Side-chain replacements in a nanobody directed at a flavodoxin-like protein

The target was a flavodoxin-like domain-containing protein from Thermotogota, possibly a single domain of it.

Target sequence: MKTCILYAGKYGTTEHIAKMIQSKLGNDAVLINLTDQKKPDISAAERVVIGSGVYMGKARKEVRHFCKTRASELSSKRTALYLCCMENVEAEVEKYFQKAFPEAVLSKAIVHRRFPGALVRSQKEGWMTRAMFERMRQTNAERKEPVEQWVAAFVETITR

Starting nanobody, numbered sequentially along the chain: QVQLQESGGGLVQAGGSLRLSCAASGGTFIPDVMGWFRQAPGKEREFVAASIRIIDTTYYADSVRGRFTISRDNAKNTVYLEMNSLKPEDTAVYYCAALYFDGDEIDAPDDMDFWGQGTQVTVSS

A model of the two together, with the target as the first chain:
């Protein structure tokens, strides 16, 4: 089954998850970064995966625009959605999905899943003290979120 | 957008107490970080306290630890700063600030996303 994996942004968690999904789907999966290709040709794809990071409850602009303008085309395809965010409370994550994707896209998706965001140490000085940053990093690590297992389950769901 | 409105500032004698409030409005989602900064005349703005919702933790500058308490009411999208044992050195404009993390590229932020207009706290001798 031909698959397009659409996402926006470079060198971040969203791209990393997209590459993991592609690796598990194999040769029929193509990565498309909407930052580089704003109007991709998805006519040959039978399945479309759409991923984004979250800021203030919104998906990235490129993803929001694509979903809004291509909603009719997406309705004829098997769609799956993911968001990358540090928030892990299910009720709050569901609010993110409802805000990030048009209802027409979200309601027809086979599955939508949250994956963790990355928290990396900045080398820049700022208002955040070293102790705050280390506690945030430690808390995120202590969650022991099994990203590879979650990606595998997501891929299994969309390939049924 | 997100708007922050401080209240509760005023004039108080040394050793007294004040409670500052900051209500966030205009956004659908609770900020990931809400906190307080202050600026005394002729000085740079400095960190006072922060509540980081996503790890359920609070932080304080050394100068206020043990005297100030930050708290958060998520239902009201409001953060509070309870200031006790106030000193003349605490005299400043107190600014509420808020930050949202970017879930794709979370890093230690250099600055806050949104700022209030500030509320004056004056501690007399």
């Amino acid at each position: 089954m031909k698959t397009c994996i659409l996402y926006a942004g470079k060198y971040g968690t969203t791209e990393h998850i997209a590459k993991m999904i592609q690796s598990k789907l194999g040769n029929d999966a193509v990565l498309i970064n909407l930052t580089d290709q704003k109007k991709p040709d998805i006519s040959a794809a039978e399945r479309v995966v759409i991923g984004s990071g979250v800021y203030m409850g919104k998906a990235r602009k490129e993803v929001r625009h694509f979903c809004k303008t291509r909603a009719s085309e997406l309705s004829s395809k098997r769609t799956a959605l993911y968001l990358c965010c540090m928030e892990n409370v299910e009720a709050e994550v569901e609010k993110y999905f409802q805000k990030a994707f048009p209802e027409a896209v979200l309601s027809k998706a086979i599955v939508h899943r949250r994956f963790p965001g990355a928290l990396v140490r900045s080398q820049k000085e700022g208002w955040m003290t070293r102790a705050m940053f280390e506690r945030m990093r430690q808390t995120n690590a202590e969650r022991k979120e099994p990203v590879e297992q979650w990606v595998a389950a997501f891929v299994e769901t969309i390939t049924r | 957008q997100v708007q922050l409105q401080e209240s509760g500032g005023g004039l108080v004698q040394a050793g007294g107490s004040l409670r500052l409030s900051c209500a966030a409005s205009g956004g659908t989602f609770i900020p990931d970080v809400m906190g307080w900064f202050r600026q005394a005349p002729g000085k740079e703005r400095e960190f006072v306290a922060a509540s980081i919702r996503i790890i359920d933790t609070t932080y304080y500058a050394d100068s206020v630890r043990g005297r100030f308490t930050i708290s958060r009411d998520n239902a009201k999208n409001t953060v509070y700063l309870e200031m006790n044992s106030l000193k003349p050195e605490d005299t400043a404009v107190y600014y509420c600030a808020a930050l949202y993390f970017d879930g794709d590229e979370i890093d230690a932020p250099d600055d806050m996303d949104f700022w209030g207009q500030g509320t004056q706290v004056t501690v007399s001798s």

All structures and binding effects are computed estimates that would need confirmation by experiment.

In terms of binding the target, Y59→K with P109→G was predicted to make the binder far inferior to the starting design, the first incumbent. Y59 in CDR2 had rested against target helix residues A131, M132 and R135, and P109 in CDR3 against target W127 and M128. The variant could not be placed reliably. Lysine may have been repelled by R135, while glycine gave up proline's nonpolar ring and rigidity.

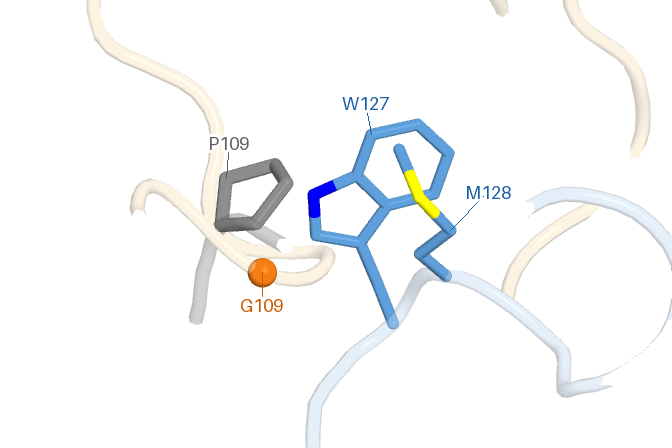
P109→G near target W127 and M128, with the variant laid onto the earlier pose, the old side chain gray, the new one orange and target residues blue. These views use one predicted model apiece and draw its polar contacts as dashes; the text counts only contacts that most of the models share.

Following Y100→R and G103→A, both in CDR3, the target was expected to be bound far worse than by the incumbent. Y100 had lain against target Y55 and M56, and G103 had formed a backbone hydrogen bond with target V54. No dependable pose emerged. Arginine put a charge where a ring had met largely nonpolar partners, and even a methyl group may have hindered the close backbone approach at 103.

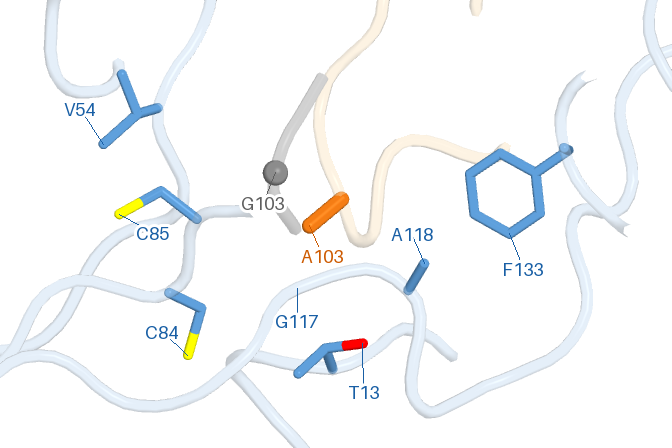
G103→A with target T13, V54, C84, C85, G117, A118 and F133.

Carrying L99→T and D104→F in CDR3, the binder was modelled to bind far worse than the incumbent. L99 had only grazed target W127, whereas D104 had sat against target G12 and hydrogen-bonded to T13 and T14. The variant's placement was uncertain. Phenylalanine is bulky and cannot accept hydrogen bonds, making it the likelier cause.

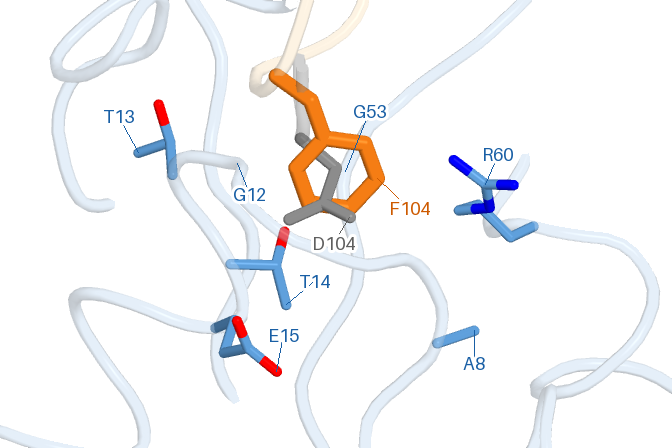
D104→F with target A8, G12, T13, T14, E15, G53 and R60.

The notable point about A108→S with M112→L in CDR3 was that the pair greatly weakened the predicted interaction. A108 had contacted target F133, and M112 target W127. No trustworthy complex was obtained. A polar hydroxyl and a branched, less flexible chain may have suited these aromatic partners poorly, although the old contacts hardly explained so large an effect.

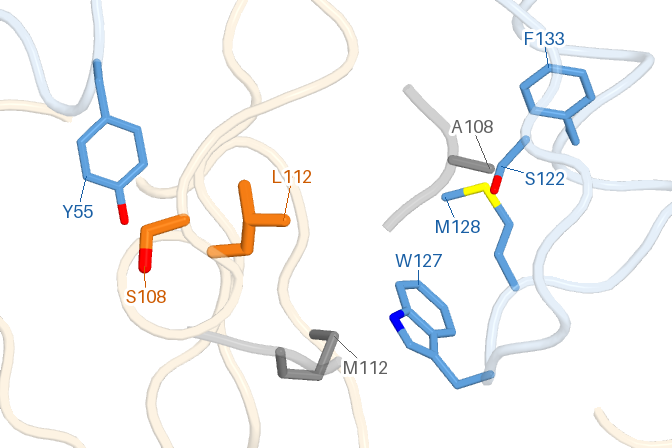
A108→S and M112→L, laid onto the earlier pose, with target Y55, S122, W127, M128 and F133.

A108→G with P109→D left the binder's computed hold on the target looser than the incumbent's. G108 no longer reached target F133, and D109 merely brushed M128 where proline had covered both W127 and M128. In CDR2, binder I52 and I55 lost target M136, although I55 gained M132. Removing nonpolar surface from CDR3 probably reduced its grip on these hydrophobic residues.

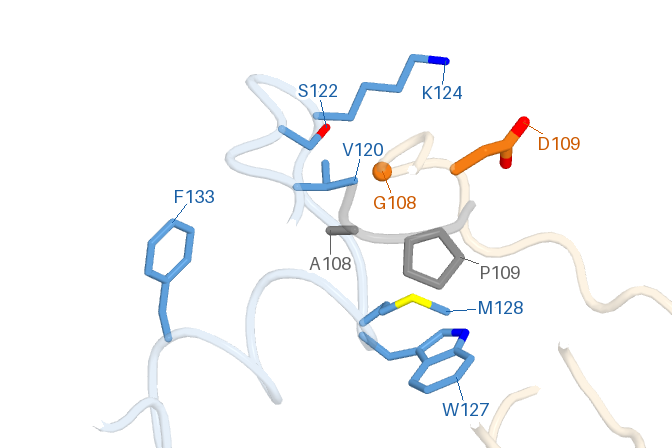
A108→G and P109→D with target V120, S122, K124, W127, M128 and F133.

For binding the target, D102→K with E105→L in CDR3 was predicted to make the binder inferior to the incumbent. Both acidic residues had been peripheral, while K102 now lay against target Y55 and L105 against target V120. Despite these and other gains, binder I52 and I55 again lost target M136, and I55 lost T139. The new contacts apparently did not compensate for that loss or for the altered charge.

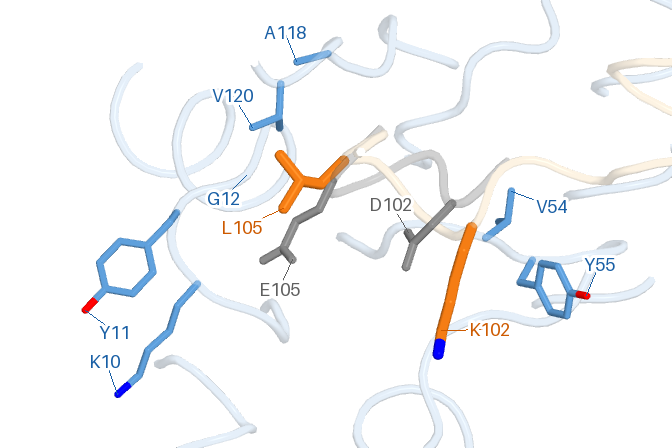
E105→L and D102→K with target K10, Y11, G12, V54, Y55, A118 and V120.

After Y59→K and F101→V, the target was expected to be bound far less well than by the incumbent. F101 in CDR3 had contacted target M136, which the shorter valine might not reach, and lysine again replaced the ring beside target R135. No reliable pose was found. Both variants containing K59 fared badly, but neither isolated it.

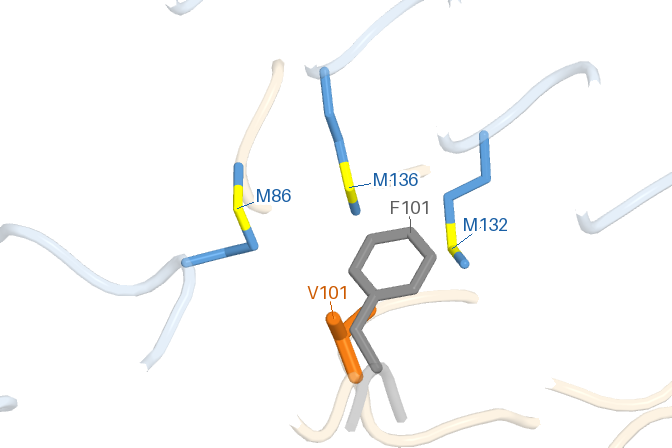
F101→V with target M86, M132 and M136.

With Y100→F and D104→Q, the binder was modelled to bind far worse than the incumbent, and its position was unresolved. Phenylalanine kept the ring that had met target Y55 and M56, so suspicion fell mainly on position 104. Glutamine can hydrogen-bond but is longer and neutral. Target T13 and T14 begin a helix, where exposed backbone NH groups would plausibly prefer a short carboxylate.

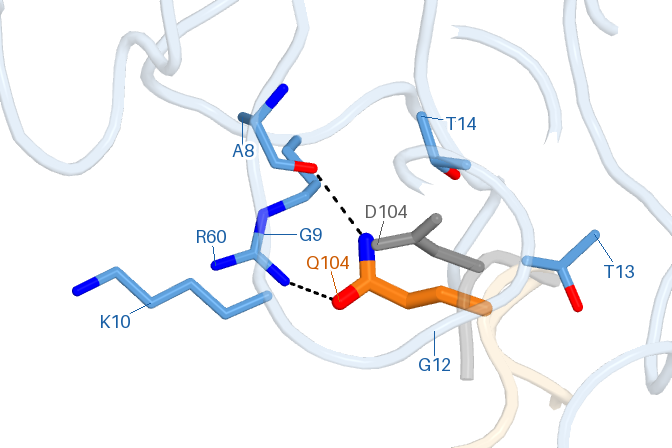
D104→Q with target A8, G9, K10, G12, T13, T14 and R60.

The main point about I30→R with A108→Y was that the pair strengthened the predicted interaction. In CDR1, I30 had made no lasting contact, and R30 only skimmed target E92. Y108 kept alanine's contact with target F133 and added L119 and S122, suggesting that the ring filled unused space. Binder I106 also gained target G12, although binder D32 came near the like-charged target E87. Both replacements were carried forward in the new incumbent.

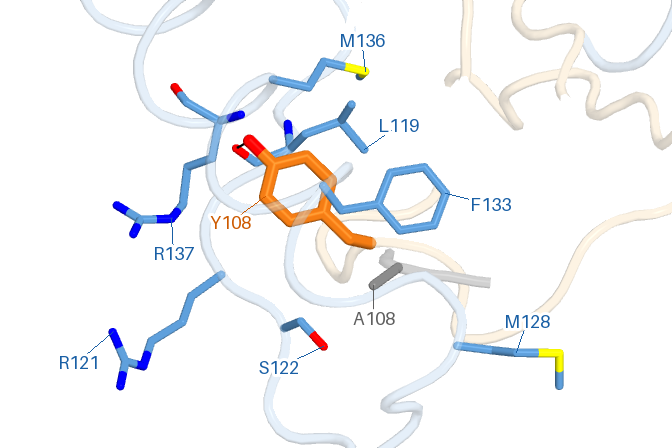
A108→Y with target L119, R121, S122, M128, F133, M136 and R137.

T28→F with Y100→N left the computed hold far looser than the incumbent's. T28 in CDR1 had hydrogen-bonded to target K99, and Y100 had covered target Y55 and M56. The variant had no credible pose. It lacked both the threonine hydroxyl and the tyrosine ring, and either loss could have mattered.

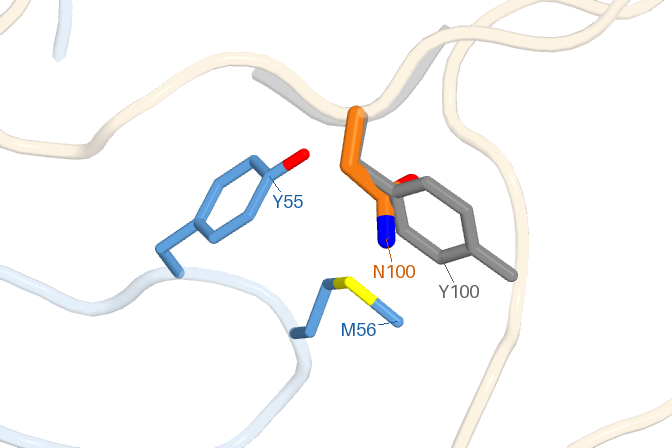
Y100→N with target Y55 and M56.

As regards target binding, L99→G with P109→D was predicted to make the binder far inferior to the incumbent. Neither position held a persistent contact before or after, so the effect was probably indirect, perhaps through the shape of CDR3. The binder shifted. Its R30 gained a salt bridge with target E87, but its F29 lost target G57, K95 and Y96.

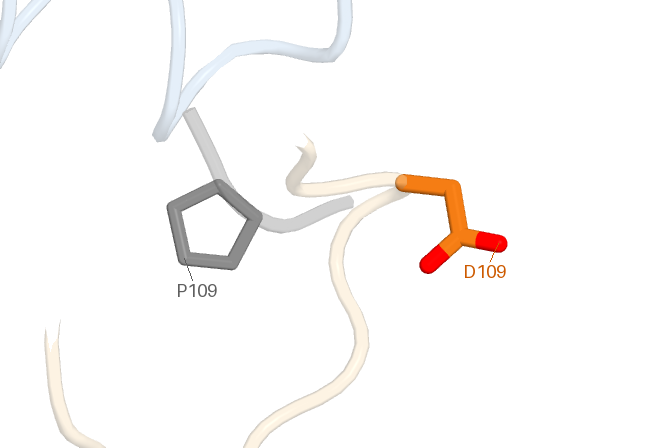
P109→D, with the old binder laid onto the new pose and no target residue close enough to draw.

Following D107→N and Y108→A in CDR3, the target was expected to be bound worse than by the incumbent. N107 settled against target S122, where aspartate had made only glancing contacts. A108 kept target F133 and met E125 and T129, but lost L119 and S122. Binder I106 lost target G12, and binder D110 its packing against target K124. This partial reversion supported, without proving, a benefit from tyrosine at 108.

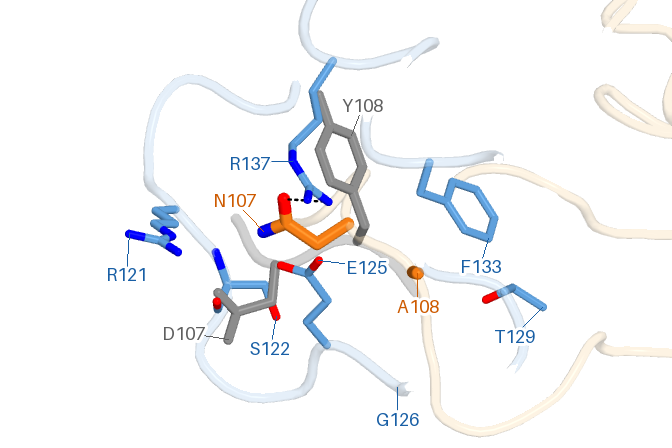
Y108→A and D107→N with target R121, S122, E125, G126, T129, F133 and R137.

Carrying I54→L and G103→S, the binder was modelled to bind worse than the incumbent. L54 in CDR2 kept target M86 and added E87 and a backbone hydrogen bond to R143. S103 retained the bond to target V54, added others to the V54 and C84 backbone, and touched C85. However, binder F101 lost target M86 and binder D102 lost target Y55. A side chain at 103 may have displaced its neighbours, offsetting the local gains.

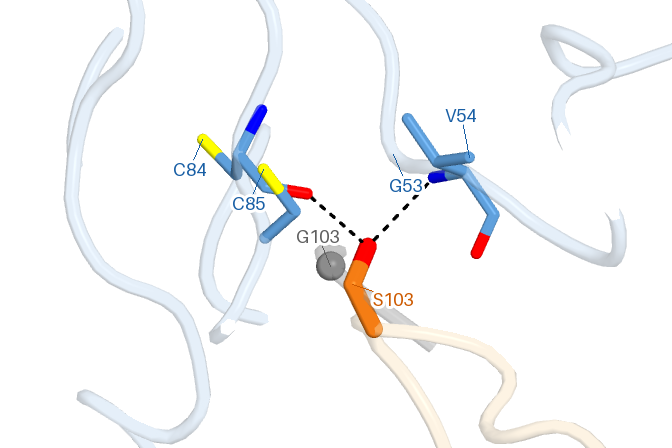
G103→S with target G53, V54, C84 and C85.

The key point about I55→N with Y108→N was that the pair greatly weakened the predicted interaction. I55 in CDR2 had leaned on target M136 and T139, and Y108 on target L119, S122 and F133. No reliable placement remained. Small polar amides were probably poor substitutes against these largely hydrophobic surfaces.

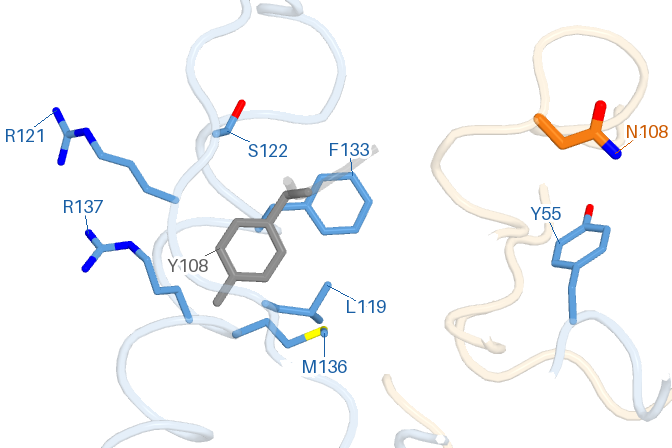
Y108→N, laid onto the earlier pose, with target Y55, L119, R121, S122, F133, M136 and R137.

F29→S with Y59→N left the computed hold tighter than the incumbent's. In CDR1, S29 gave up phenylalanine's packing against target G57, K95, Y96 and K99, only brushing M56 and G57. N59 exchanged ring contacts for hydrogen bonds to the backbone of target A131 and M132. Binder F47, F101 and M112 gained target A131, F133 and M132 respectively, and the like-charge approach of binder D32 to target E87 disappeared. The smaller residues may have let the binder sit closer to this helix. Both were carried forward in the new incumbent.

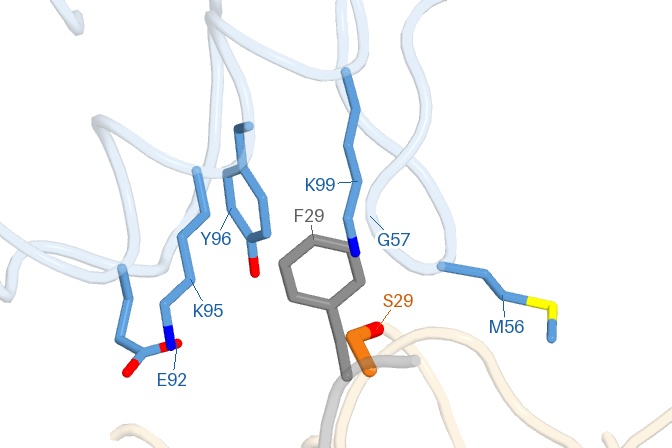
F29→S with target M56, G57, E92, K95, Y96 and K99.

In terms of binding the target, G103→P with Y108→L was predicted to make the binder inferior to the incumbent. P103 met target G53, V54, C84 and G117, but its backbone bonded to T13 instead of V54, and binder D104 lost target G12 and its hydrogen bonds to the T13 backbone. L108 kept target F133 and touched S122, but surrendered L119, R121, W127 and M136, which tyrosine had reached in this incumbent. Both the disturbed anchor and the smaller side chain plausibly contributed.

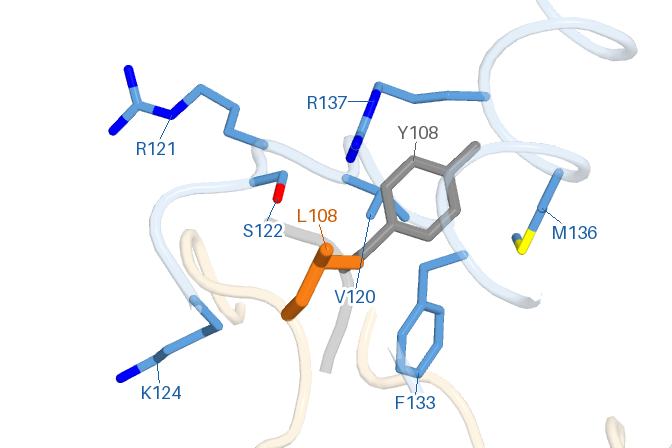
Y108→L with target V120, R121, S122, K124, F133, M136 and R137.

After S29→F and L99→K, the target was expected to be bound far worse than by the incumbent. F29 regained its former contacts, but K99 of the binder lost the contact with target F133 that leucine had acquired. The pose moved, and binder F47 and A50 came away from target M132. Since earlier incumbents had accommodated F29, a charge at this nonpolar position was the likelier cause.

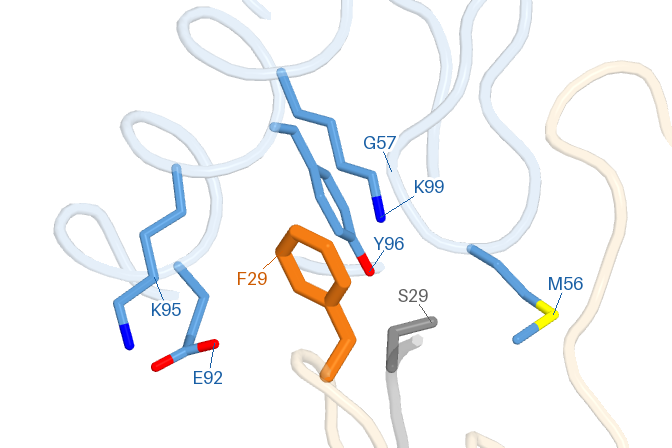
S29→F with target M56, G57, E92, K95, Y96 and K99.

With I54→V and F101→L, the binder was modelled to bind far worse than the incumbent. I54 had rested against target M86 and E87, whereas valine made only marginal contacts. F101 had spanned target M86, L119, F133 and M136, of which leucine kept just M86. Binder R30 gained target E92, but binder D32 again approached target E87. Both replacements stayed hydrophobic, so inadequate size probably explained the loss.

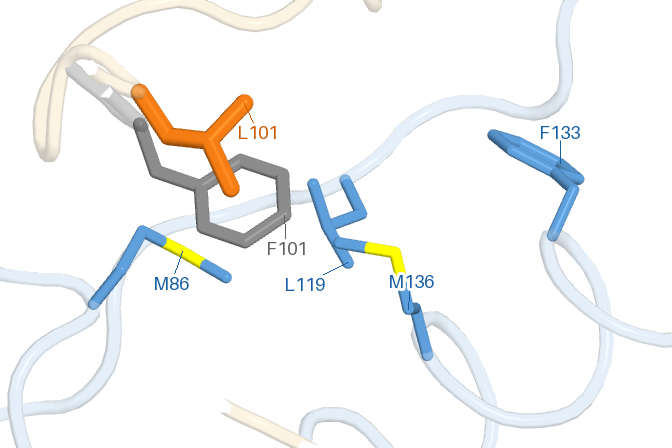
F101→L with target M86, L119, F133 and M136.

The best design overall carried F29→S, I30→R, Y59→N and A108→Y. It had a confidently modelled interface and was predicted to bind far better than the starting design.

Final sequence: QVQLQESGGGLVQAGGSLRLSCAASGGTSRPDVMGWFRQAPGKEREFVAASIRIIDTTNYADSVRGRFTISRDNAKNTVYLEMNSLKPEDTAVYYCAALYFDGDEIDYPDDMDFWGQGTQVTVSS

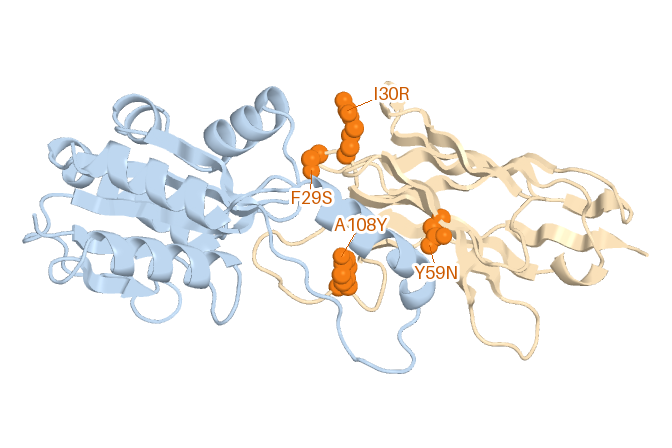
The final complex, with the target pale blue, the binder pale orange and side chains that differ from the start as orange spheres.

Because replacements always came in pairs, preferences at single positions remained inferences. The predictions favored large aromatic side chains at binder positions 101 and 108, against target L119, F133 and M136, and tyrosine at 100, against target Y55 and M56. Binder I54, I55 and L99 supplied nonpolar contacts with target M86, M136 and F133 respectively, while F47, A50 and M112 gathered around target M132.

The favored polar anchors were glycine at 103, for backbone pairing with target V54, and aspartate at 104, which hydrogen-bonded to target T13 and T14 and formed a salt bridge with R60 in the final model. Binder R53 and D110 paired with target E87 and K124. Asparagine at 59, bonded to the target helix backbone, was favored together with serine at 29, while arginine at 30 had no clear role.

The predictions argued against any side chain at 103, longer neutral residues at 104, lysine at 59 or 99, loss of proline at 109, and smaller or polar substitutes at the hydrophobic core positions. They did not favor new local contacts gained at the expense of existing ones.